The target was a bacterial acyl-CoA dehydrogenase/oxidase C-terminal domain-containing protein: MVSFDFNRAFIALCAVGAALQSLEETVEYTKTRQAFGRPLAKFEGVSFQVAEHLTVLEGARLIAYKCLWLKDQGLPHTKESAMSKWLGPKAAVEAIHACLILHGHYGYNQESPLEQRMRDVIGLEIGDGPPEIMKGIVAREVYGREFMSYR

The starting design was a 94-residue minibinder: MSLREVFRALSEEARNNSRFDFSDLQELAQENLEVMRILDRMFRYGFRHGMSFDEIVDYIIDVLRNGSDEDELREVVRDHFDDIDEDELDELFR

Structure prediction before any mutation:
């Protein structure tokens, strides 16, 4: 009987999608917004943040798609479902937060989708299996039930 | 399953269930990689146009309930996105 299949990869993609869009918009903003007579994009403290967040988000996205590819092949995918569900929203929250800081430090933006996206991805992180539950599932797949933590 | 078959099946599910919501979209996305790919792109387009998560869910369900074939689905998608061009629509419905 297969009564639980950890159908959470799509939630991860939704969260990652909000963050990838936010990063894309922030990249364009940093090309034109200036500090000390230079575009923000020319400061490594700005461009390296973008690079790091993009890298993690792309990783989370790939784990989500790996989950579904494994499912299509009839292969075990519980670990990948849990990995994507805890990592996707977490990476999205961190990326959107960095976007908010970059916009808030150097610009006045009274109507921004970033704040709504932050609320959205936090909701996706909490709903349908919070991070600690998801990490417990990953650990169970790695260690087996013999080594499950205290309850 | 072709893209047209995927949209027809989703459209039928959305029309036949007055409670059709995100959990139904999630279940369908998890059953078929092509469904997941399409919905992923529809979410990305929604975010690009400033929609919240809940607004995107409502828009997708509206698209599914108001289109019975690809031409109608394209019209509904165009109604939601002023700047979407035919190449983007072709890619979404490819």
């Amino acid at each position: 009987m297969v009564s639980f299949d950890f159908n959470r990869a799509f939630i991860a993609l939704c969260a990652v999608g909000a963050a990838l869009q936010s990063l894309e918009e922030t990249v364009e903003y940093t090309k034109t917004r200036q500090a000390f007579g230079r575009p923000l994009a020319k400061f490594e403290g700005v461009s390296f943040q973008v690079a790091e967040h993009l890298t993690v988000l792309e990783g989370a996205r790939l784990i989500a798609y790996k989950c579904l590819w494994l499912k299509d092949q009839g292969l075990p995918h519980t670990k990948e479902s849990a990995m994507s569900k805890w990592l996707g929203p977490k990476a999205a929250v961190e990326a959107i937060h960095a976007c908010l800081i970059l916009h808030g430090h150097y610009g006045y933006n009274q109507e921004s989708p970033l704040e709504q996206r932050m609320r959205d991805v936090i909701g996706l992180e909490i709903g349908d299996g919070p991070p600690e539950i998801m990490k417990g599932i990953v650990a169970r797949e790695v260690y087996g039930r013999e080594f499950m933590s205290y309850r | 399953m072709s893209l047209r078959e995927v949209f027809r099946a989703l459209s039928e599910e959305a029309r036949n269930n007055s409670r059709f919501d995100f959990s139904d979209l999630q279940e369908l996305a998890q059953e078929n990689l092509e469904v997941m790919r399409i919905l992923d792109r529809m979410f990305r387009y929604g975010f690009r146009h400033g929609m919240s998560f809940d607004e995107i869910v409502d828009y997708i369900i509206d698209v599914l309930r108001n289109g019975s074939d690809e031409d109608e689905l394209r019209e509904v998608v165009r109604d939601h996105f002023d700047d979407i061009d035919e190449d983007e629509l072709d890619e979404l419905f490819r």

The site was largely helical. Target Phe10, Ile11, Leu13 and Cys14 formed a nonpolar patch, adjoined by Tyr65 and Leu68, while Gln21, Glu24, Arg61 and Asp120 offered polar partners. The binder met this surface mainly with its second and third helices.

All structures and outcomes described here were computed, not measured. Each mutant was made from the best design so far, called the parent. Mutated residues belong to the binder, and the partners they touched belong to the target.

The first mutant combined Ala29 to Ser and Arg37 to Met. Ala29, in the second helix, had rested on target Phe10, while Arg37, in the third, grazed Tyr65. The pair was predicted to be harmful. Met37 settled against Tyr65, but Ser29 left Phe10, the binder shifted, and its Phe22 lost Ile11 and Cys14. A hydroxyl may have suited the nonpolar patch poorly.

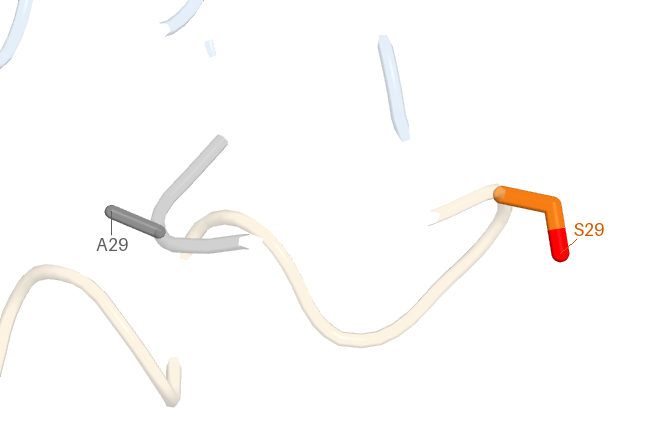
Ala29 to Ser, with the parent laid onto the new pose: old side chain gray, new orange, and target residues blue, though none is near enough to appear here. Here and below, any dashes link polar atoms that lie close in one sampled model; the description keeps to bonds found in a majority of the models.

Ala29 to Val came with Phe53 to Leu. Ala29 had touched Phe10, and Phe53, in the fourth helix, lay against target Cys14, Asp120 and Leu124. This combination was predicted to be very harmful. Val29 found no steady partner, Leu53 lost Cys14, and binder Phe22 again left Ile11 and Cys14. Poorer coverage of the patch was a likely cause.

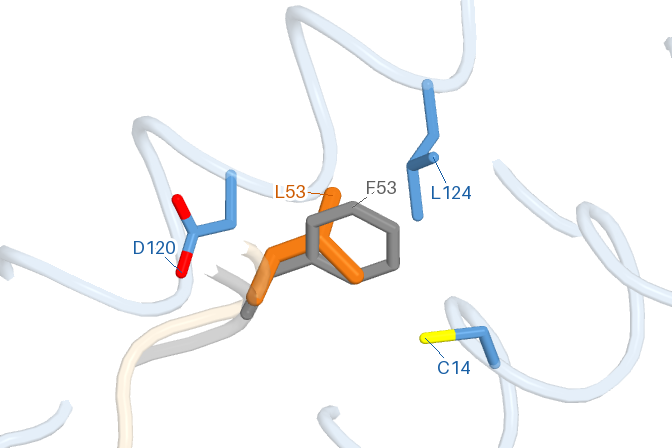
Phe53 to Leu, with target Cys14, Asp120 and Leu124.

Arg44 to Leu and Arg48 to Lys altered the third helix. Both arginines had touched target Gln21; Arg44 also hydrogen-bonded to it, contacted Leu20 and formed a salt bridge with Glu24. Predicted to be harmless but no improvement, the mutations were not kept. Leu44 met Gly17 and Lys48 stayed on Gln21, suggesting that the salt bridge was dispensable or its loss was offset.

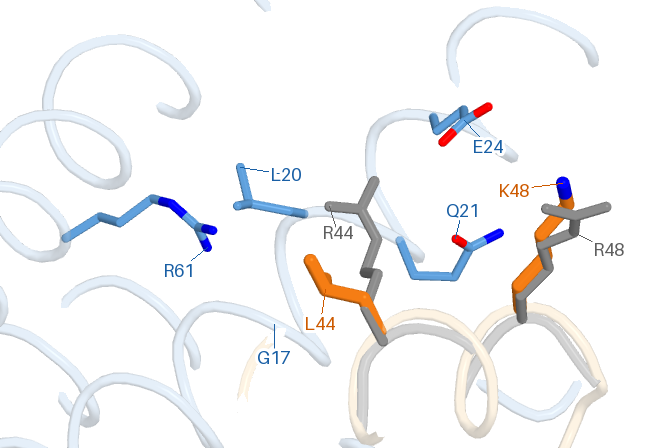
Arg44 to Leu and Arg48 to Lys, with target Gly17, Leu20, Gln21, Glu24 and Arg61.

In the second helix, Gln26 to Tyr replaced a residue lying on target Phe10 and Ile11, and Gln30 to Trp replaced one on Asn7. The predicted effect was harmful. Both rings reached Phe6, and Trp30 also met Leu68, Lys71 and His77. However, binder Ala29 lost Phe10, and binder Met36 and Asp40 lost Leu13. The bulky rings apparently gained peripheral contacts at the expense of central ones.

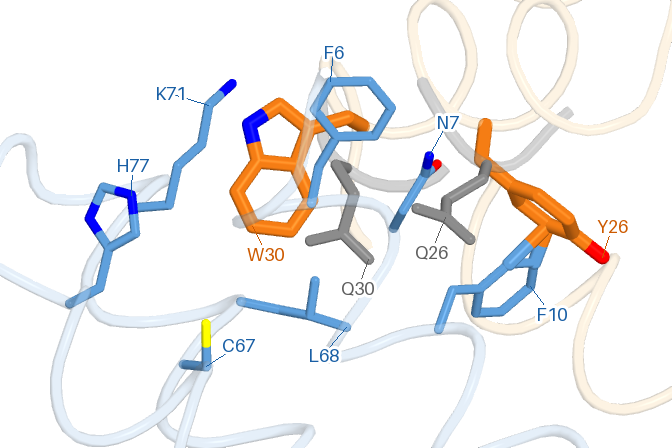
Gln26 to Tyr and Gln30 to Trp, with target residues including Phe6, Phe10, Leu68 and Lys71.

Leu33 to Tyr was paired with Asp40 to Tyr in the third helix. Leu33 had leaned on target Tyr65 and Leu68; Asp40 touched Leu13, formed a salt bridge with Arg61 and hydrogen-bonded to Tyr65. Together they were predicted to be severely harmful. The binder could not be placed reliably, so crowding and loss of the charge pair were only possible explanations.

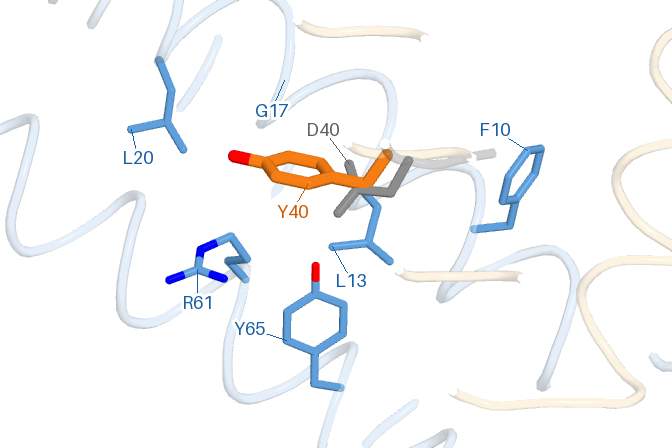
Asp40 to Tyr, with target residues including Leu13, Arg61 and Tyr65.

Arg48 to Lys returned alongside Leu64 to Phe. Arg48 had contacted target Gln21, whereas Leu64, in the fourth helix, had no steady partner. The mutations were predicted to be helpful, and this mutant became the parent. Lys48 kept Gln21 and Phe64 made no lasting contact, so the contacts did not explain the gain.

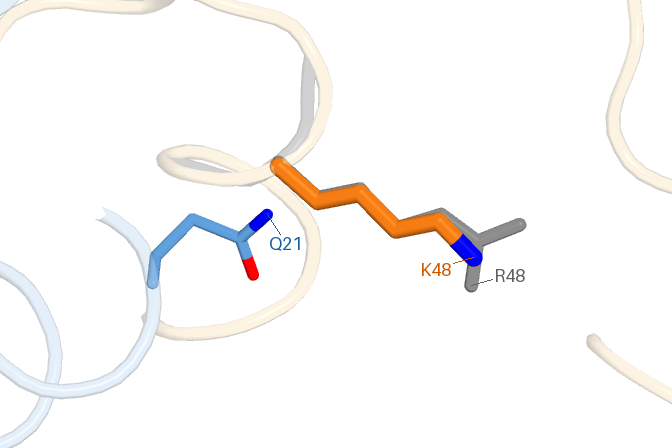
Arg48 to Lys, with target Gln21.

Ala29 to Ile and Leu39 to Tyr enlarged two residues that met target Phe10 from different helices. The change was predicted to be very harmful. No dependable binding arrangement emerged, perhaps because there was little spare room around that ring.

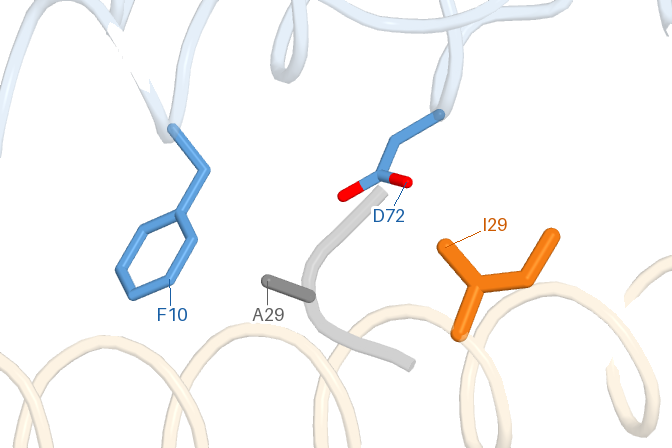
Ala29 to Ile, laid onto the parent's pose, with target Phe10 and Asp72.

The next mutant carried Met36 to Asp and Phe43 to Leu. From the third helix, Met36 had covered target Phe10, Leu13 and Leu68, and Phe43 had covered Phe10 and Cys14. Prediction marked the pair as strongly harmful. The binder's position became uncertain. Burying a carboxylate among nonpolar groups is usually costly, though removing the aromatic ring may also have mattered.

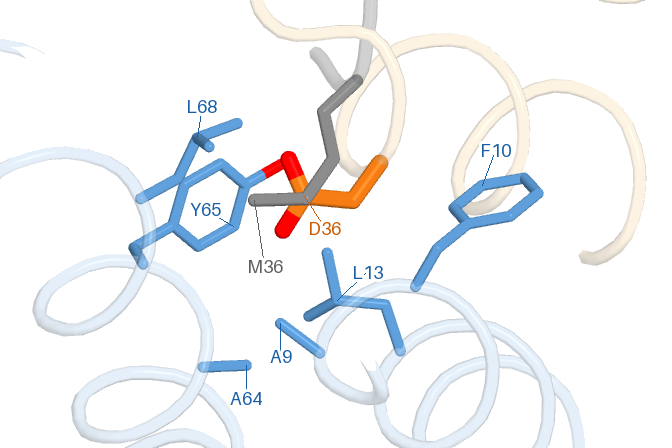
Met36 to Asp, laid onto the parent's pose, with target residues including Phe10, Leu13 and Leu68.

Arg37 to Tyr accompanied Arg44 to Tyr. In this parent Arg37 lay on target Tyr65, while Arg44 touched Gly17 and Leu20 and bonded with Gln21 and Glu24. The mutations were predicted to be very harmful, and no convincing complex formed in the model. Since leucine had been tolerated at position 44, rigid bulk or the change at 37 seemed likelier causes than the lost salt bridge alone.

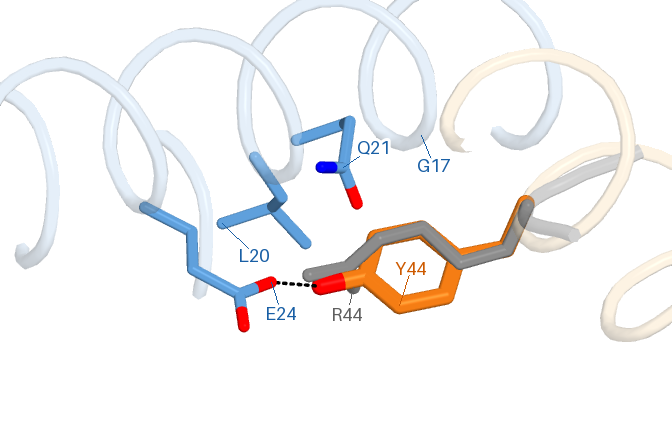
Arg44 to Tyr, with target Gly17, Leu20, Gln21 and Glu24.

Asp40 to Asn and Phe43 to Tyr changed, respectively, the charged partner of target Arg61 and the ring on Phe10 and Cys14. A large harmful effect was predicted. Asn40 hydrogen-bonded to Tyr65 and the Leu13 backbone but made no salt bridge, while Tyr43 kept both neighbors. Either the missing charge or a hydroxyl in nonpolar surroundings could have been responsible.

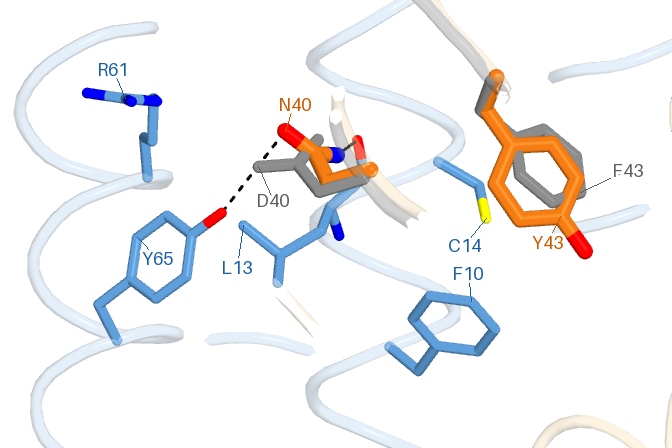
Asp40 to Asn and Phe43 to Tyr, with target Phe10, Leu13, Cys14, Arg61 and Tyr65.

Leu39 to Tyr was then combined with Ser52 to Gly. Leu39 had touched target Phe10, and Ser52, in a loop, Gln116. This mutant's changes were predicted to be highly harmful. Tyr39 stayed on Phe10, but Gly52 only brushed the target, the binder moved, and its Phe22 lost Ile11 and Cys14. A larger side chain or a looser loop may have unseated it.

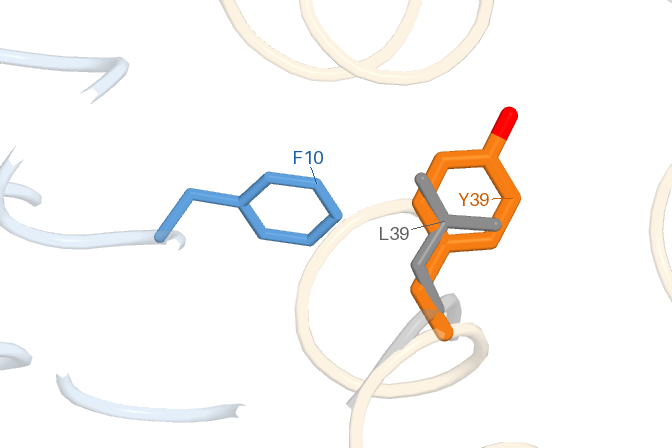
Leu39 to Tyr, with target Phe10.

Glu31 to Gln and Asp40 to Glu involved two salt bridges, to target Lys71 and Arg61 respectively. The pair was predicted to be harmless, with no clear gain, and the parent stayed. Gln31 lost its bridge, whereas Glu40 retained Arg61, Tyr65 and Leu13. At position 40, charge seemed to matter more than length.

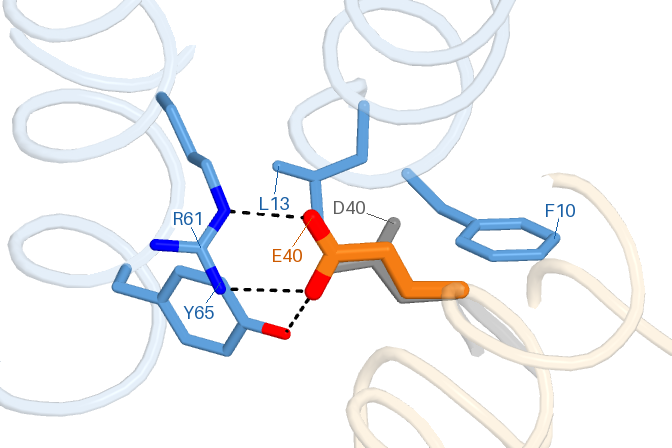
Asp40 to Glu, with target Phe10, Leu13, Arg61 and Tyr65.

Gln26 to Gly was made with Phe53 to Leu. Gln26 had touched target Phe10 and Ile11 and hydrogen-bonded to Asp128; Phe53 lay on Cys14, Asp120 and Leu124. The result was predicted to be harmful. Although binder Leu33 gained Trp69, Gly26 scarcely reached the target and Leu53 again missed Cys14. Both smaller residues plausibly left the patch less covered.

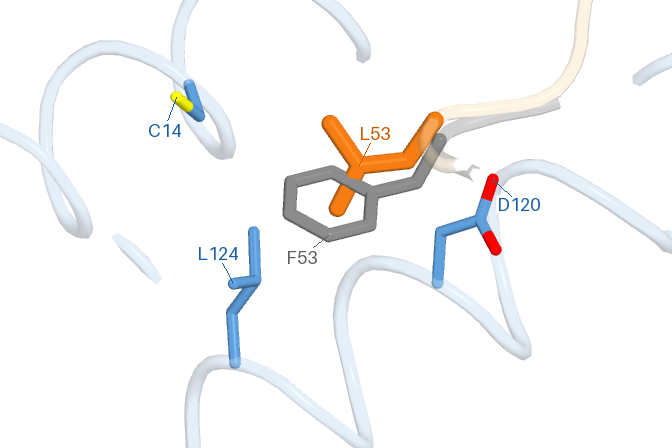
Phe53 to Leu, with target Cys14, Asp120 and Leu124.

Leu33 to Ile came with Glu70 to Lys. Leu33 had contacted target Tyr65 and Leu68, while Glu70, in the fifth helix, had no steady partner. The pair was predicted to be helpful and was carried forward. Ile33 kept both contacts and added Trp69 and Asp72, with a backbone hydrogen bond to the latter. Binder Gln30 gained hydrogen bonds to the backbone of target Ala9 and Phe10. Closer seating probably contributed, although an effect of Lys70, which made no steady contact, could not be excluded.

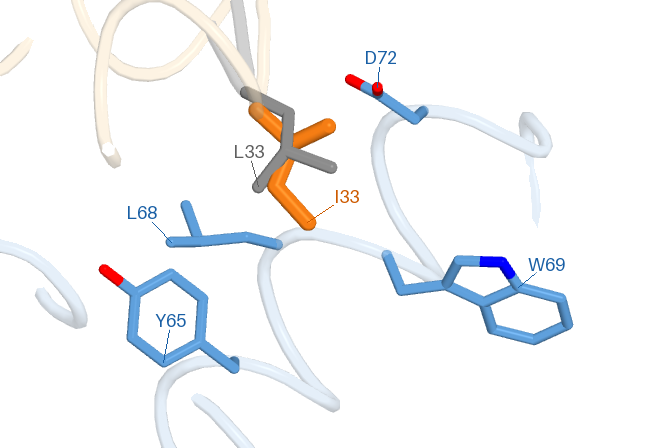
Leu33 to Ile, with target Tyr65, Leu68, Trp69 and Asp72.

Phe22 to Ala and Ser52 to Val followed. Phe22, in the second helix, had spanned target Phe10, Ile11 and Cys14, and Ser52 touched Gln116. The predicted effect was severely harmful. No reliable placement was found, consistent with loss of an aromatic anchor, though valine may also have strained the loop.

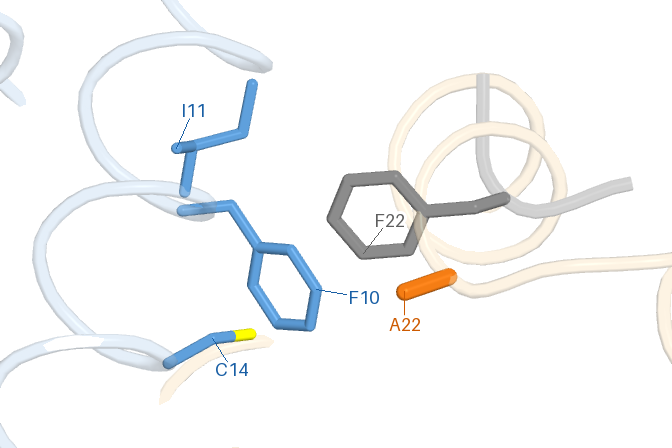
Phe22 to Ala, with target Phe10, Ile11 and Cys14.

Gln30 to Ser was joined by Phe47 to Trp. Gln30 had hydrogen-bonded to the backbone of target Asn7, Ala9 and Phe10, while Phe47, in the third helix, lay over Gly17, Ala18 and Gln21. These mutations were predicted to be very harmful. Trp47 added contacts, including Cys14, but Ser30 lost those hydrogen bonds. Binder Phe22, Leu25 and Glu31 also parted from Cys14, Phe10 and Lys71 respectively. Serine was probably too short, and tryptophan may have displaced Phe22.

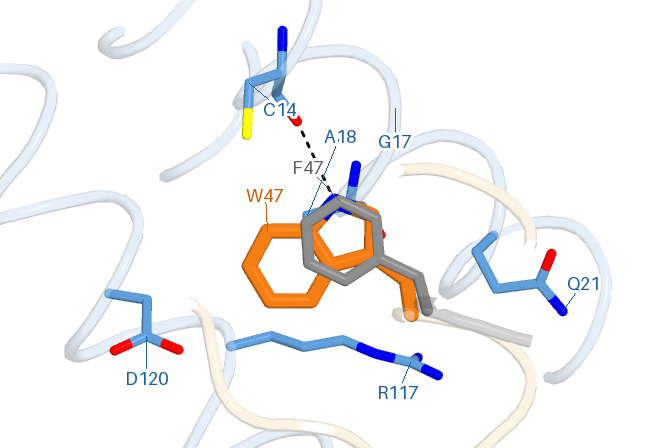
Phe47 to Trp, with target Cys14, Gly17, Ala18, Gln21, Arg117 and Asp120.

The best design carried Leu33 to Ile, Arg48 to Lys, Leu64 to Phe and Glu70 to Lys. Its interface was confidently modelled and predicted to be far better than the starting one: MSLREVFRALSEEARNNSRFDFSDLQELAQENIEVMRILDRMFRYGFKHGMSFDEIVDYIIDVFRNGSDKDELREVVRDHFDDIDEDELDELFR

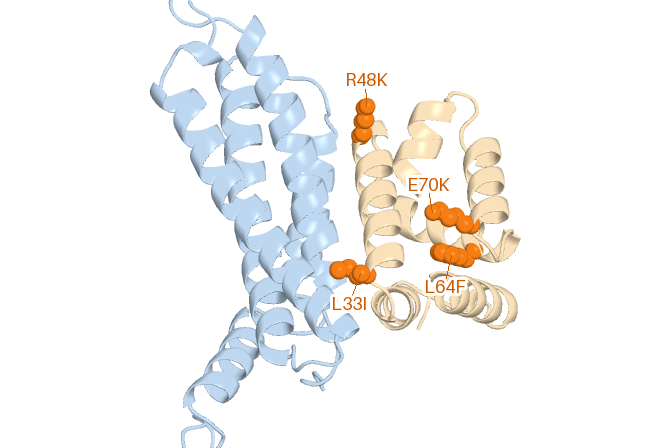
The final complex, with the target pale blue, the binder pale orange and the mutated side chains as orange spheres.

Because mutations came in pairs, the preferences at single positions remained inferences. The predictions favored close nonpolar coverage of target Phe10 and Cys14, supplied by binder Phe22, Phe43 and Phe53 with Met36, Leu39 and a small Ala29. Around this core they favored isoleucine at binder position 33, phenylalanine at 47, glutamines at 26 and 30 to reach the target backbone, and a carboxylate at 40 facing target Arg61. The salt bridges from binder positions 31 and 44 appeared more expendable. The predictions disfavored shrinking the aromatic anchors, putting polar groups into the core, and adding bulky rings whose new contacts came at the cost of the central fit.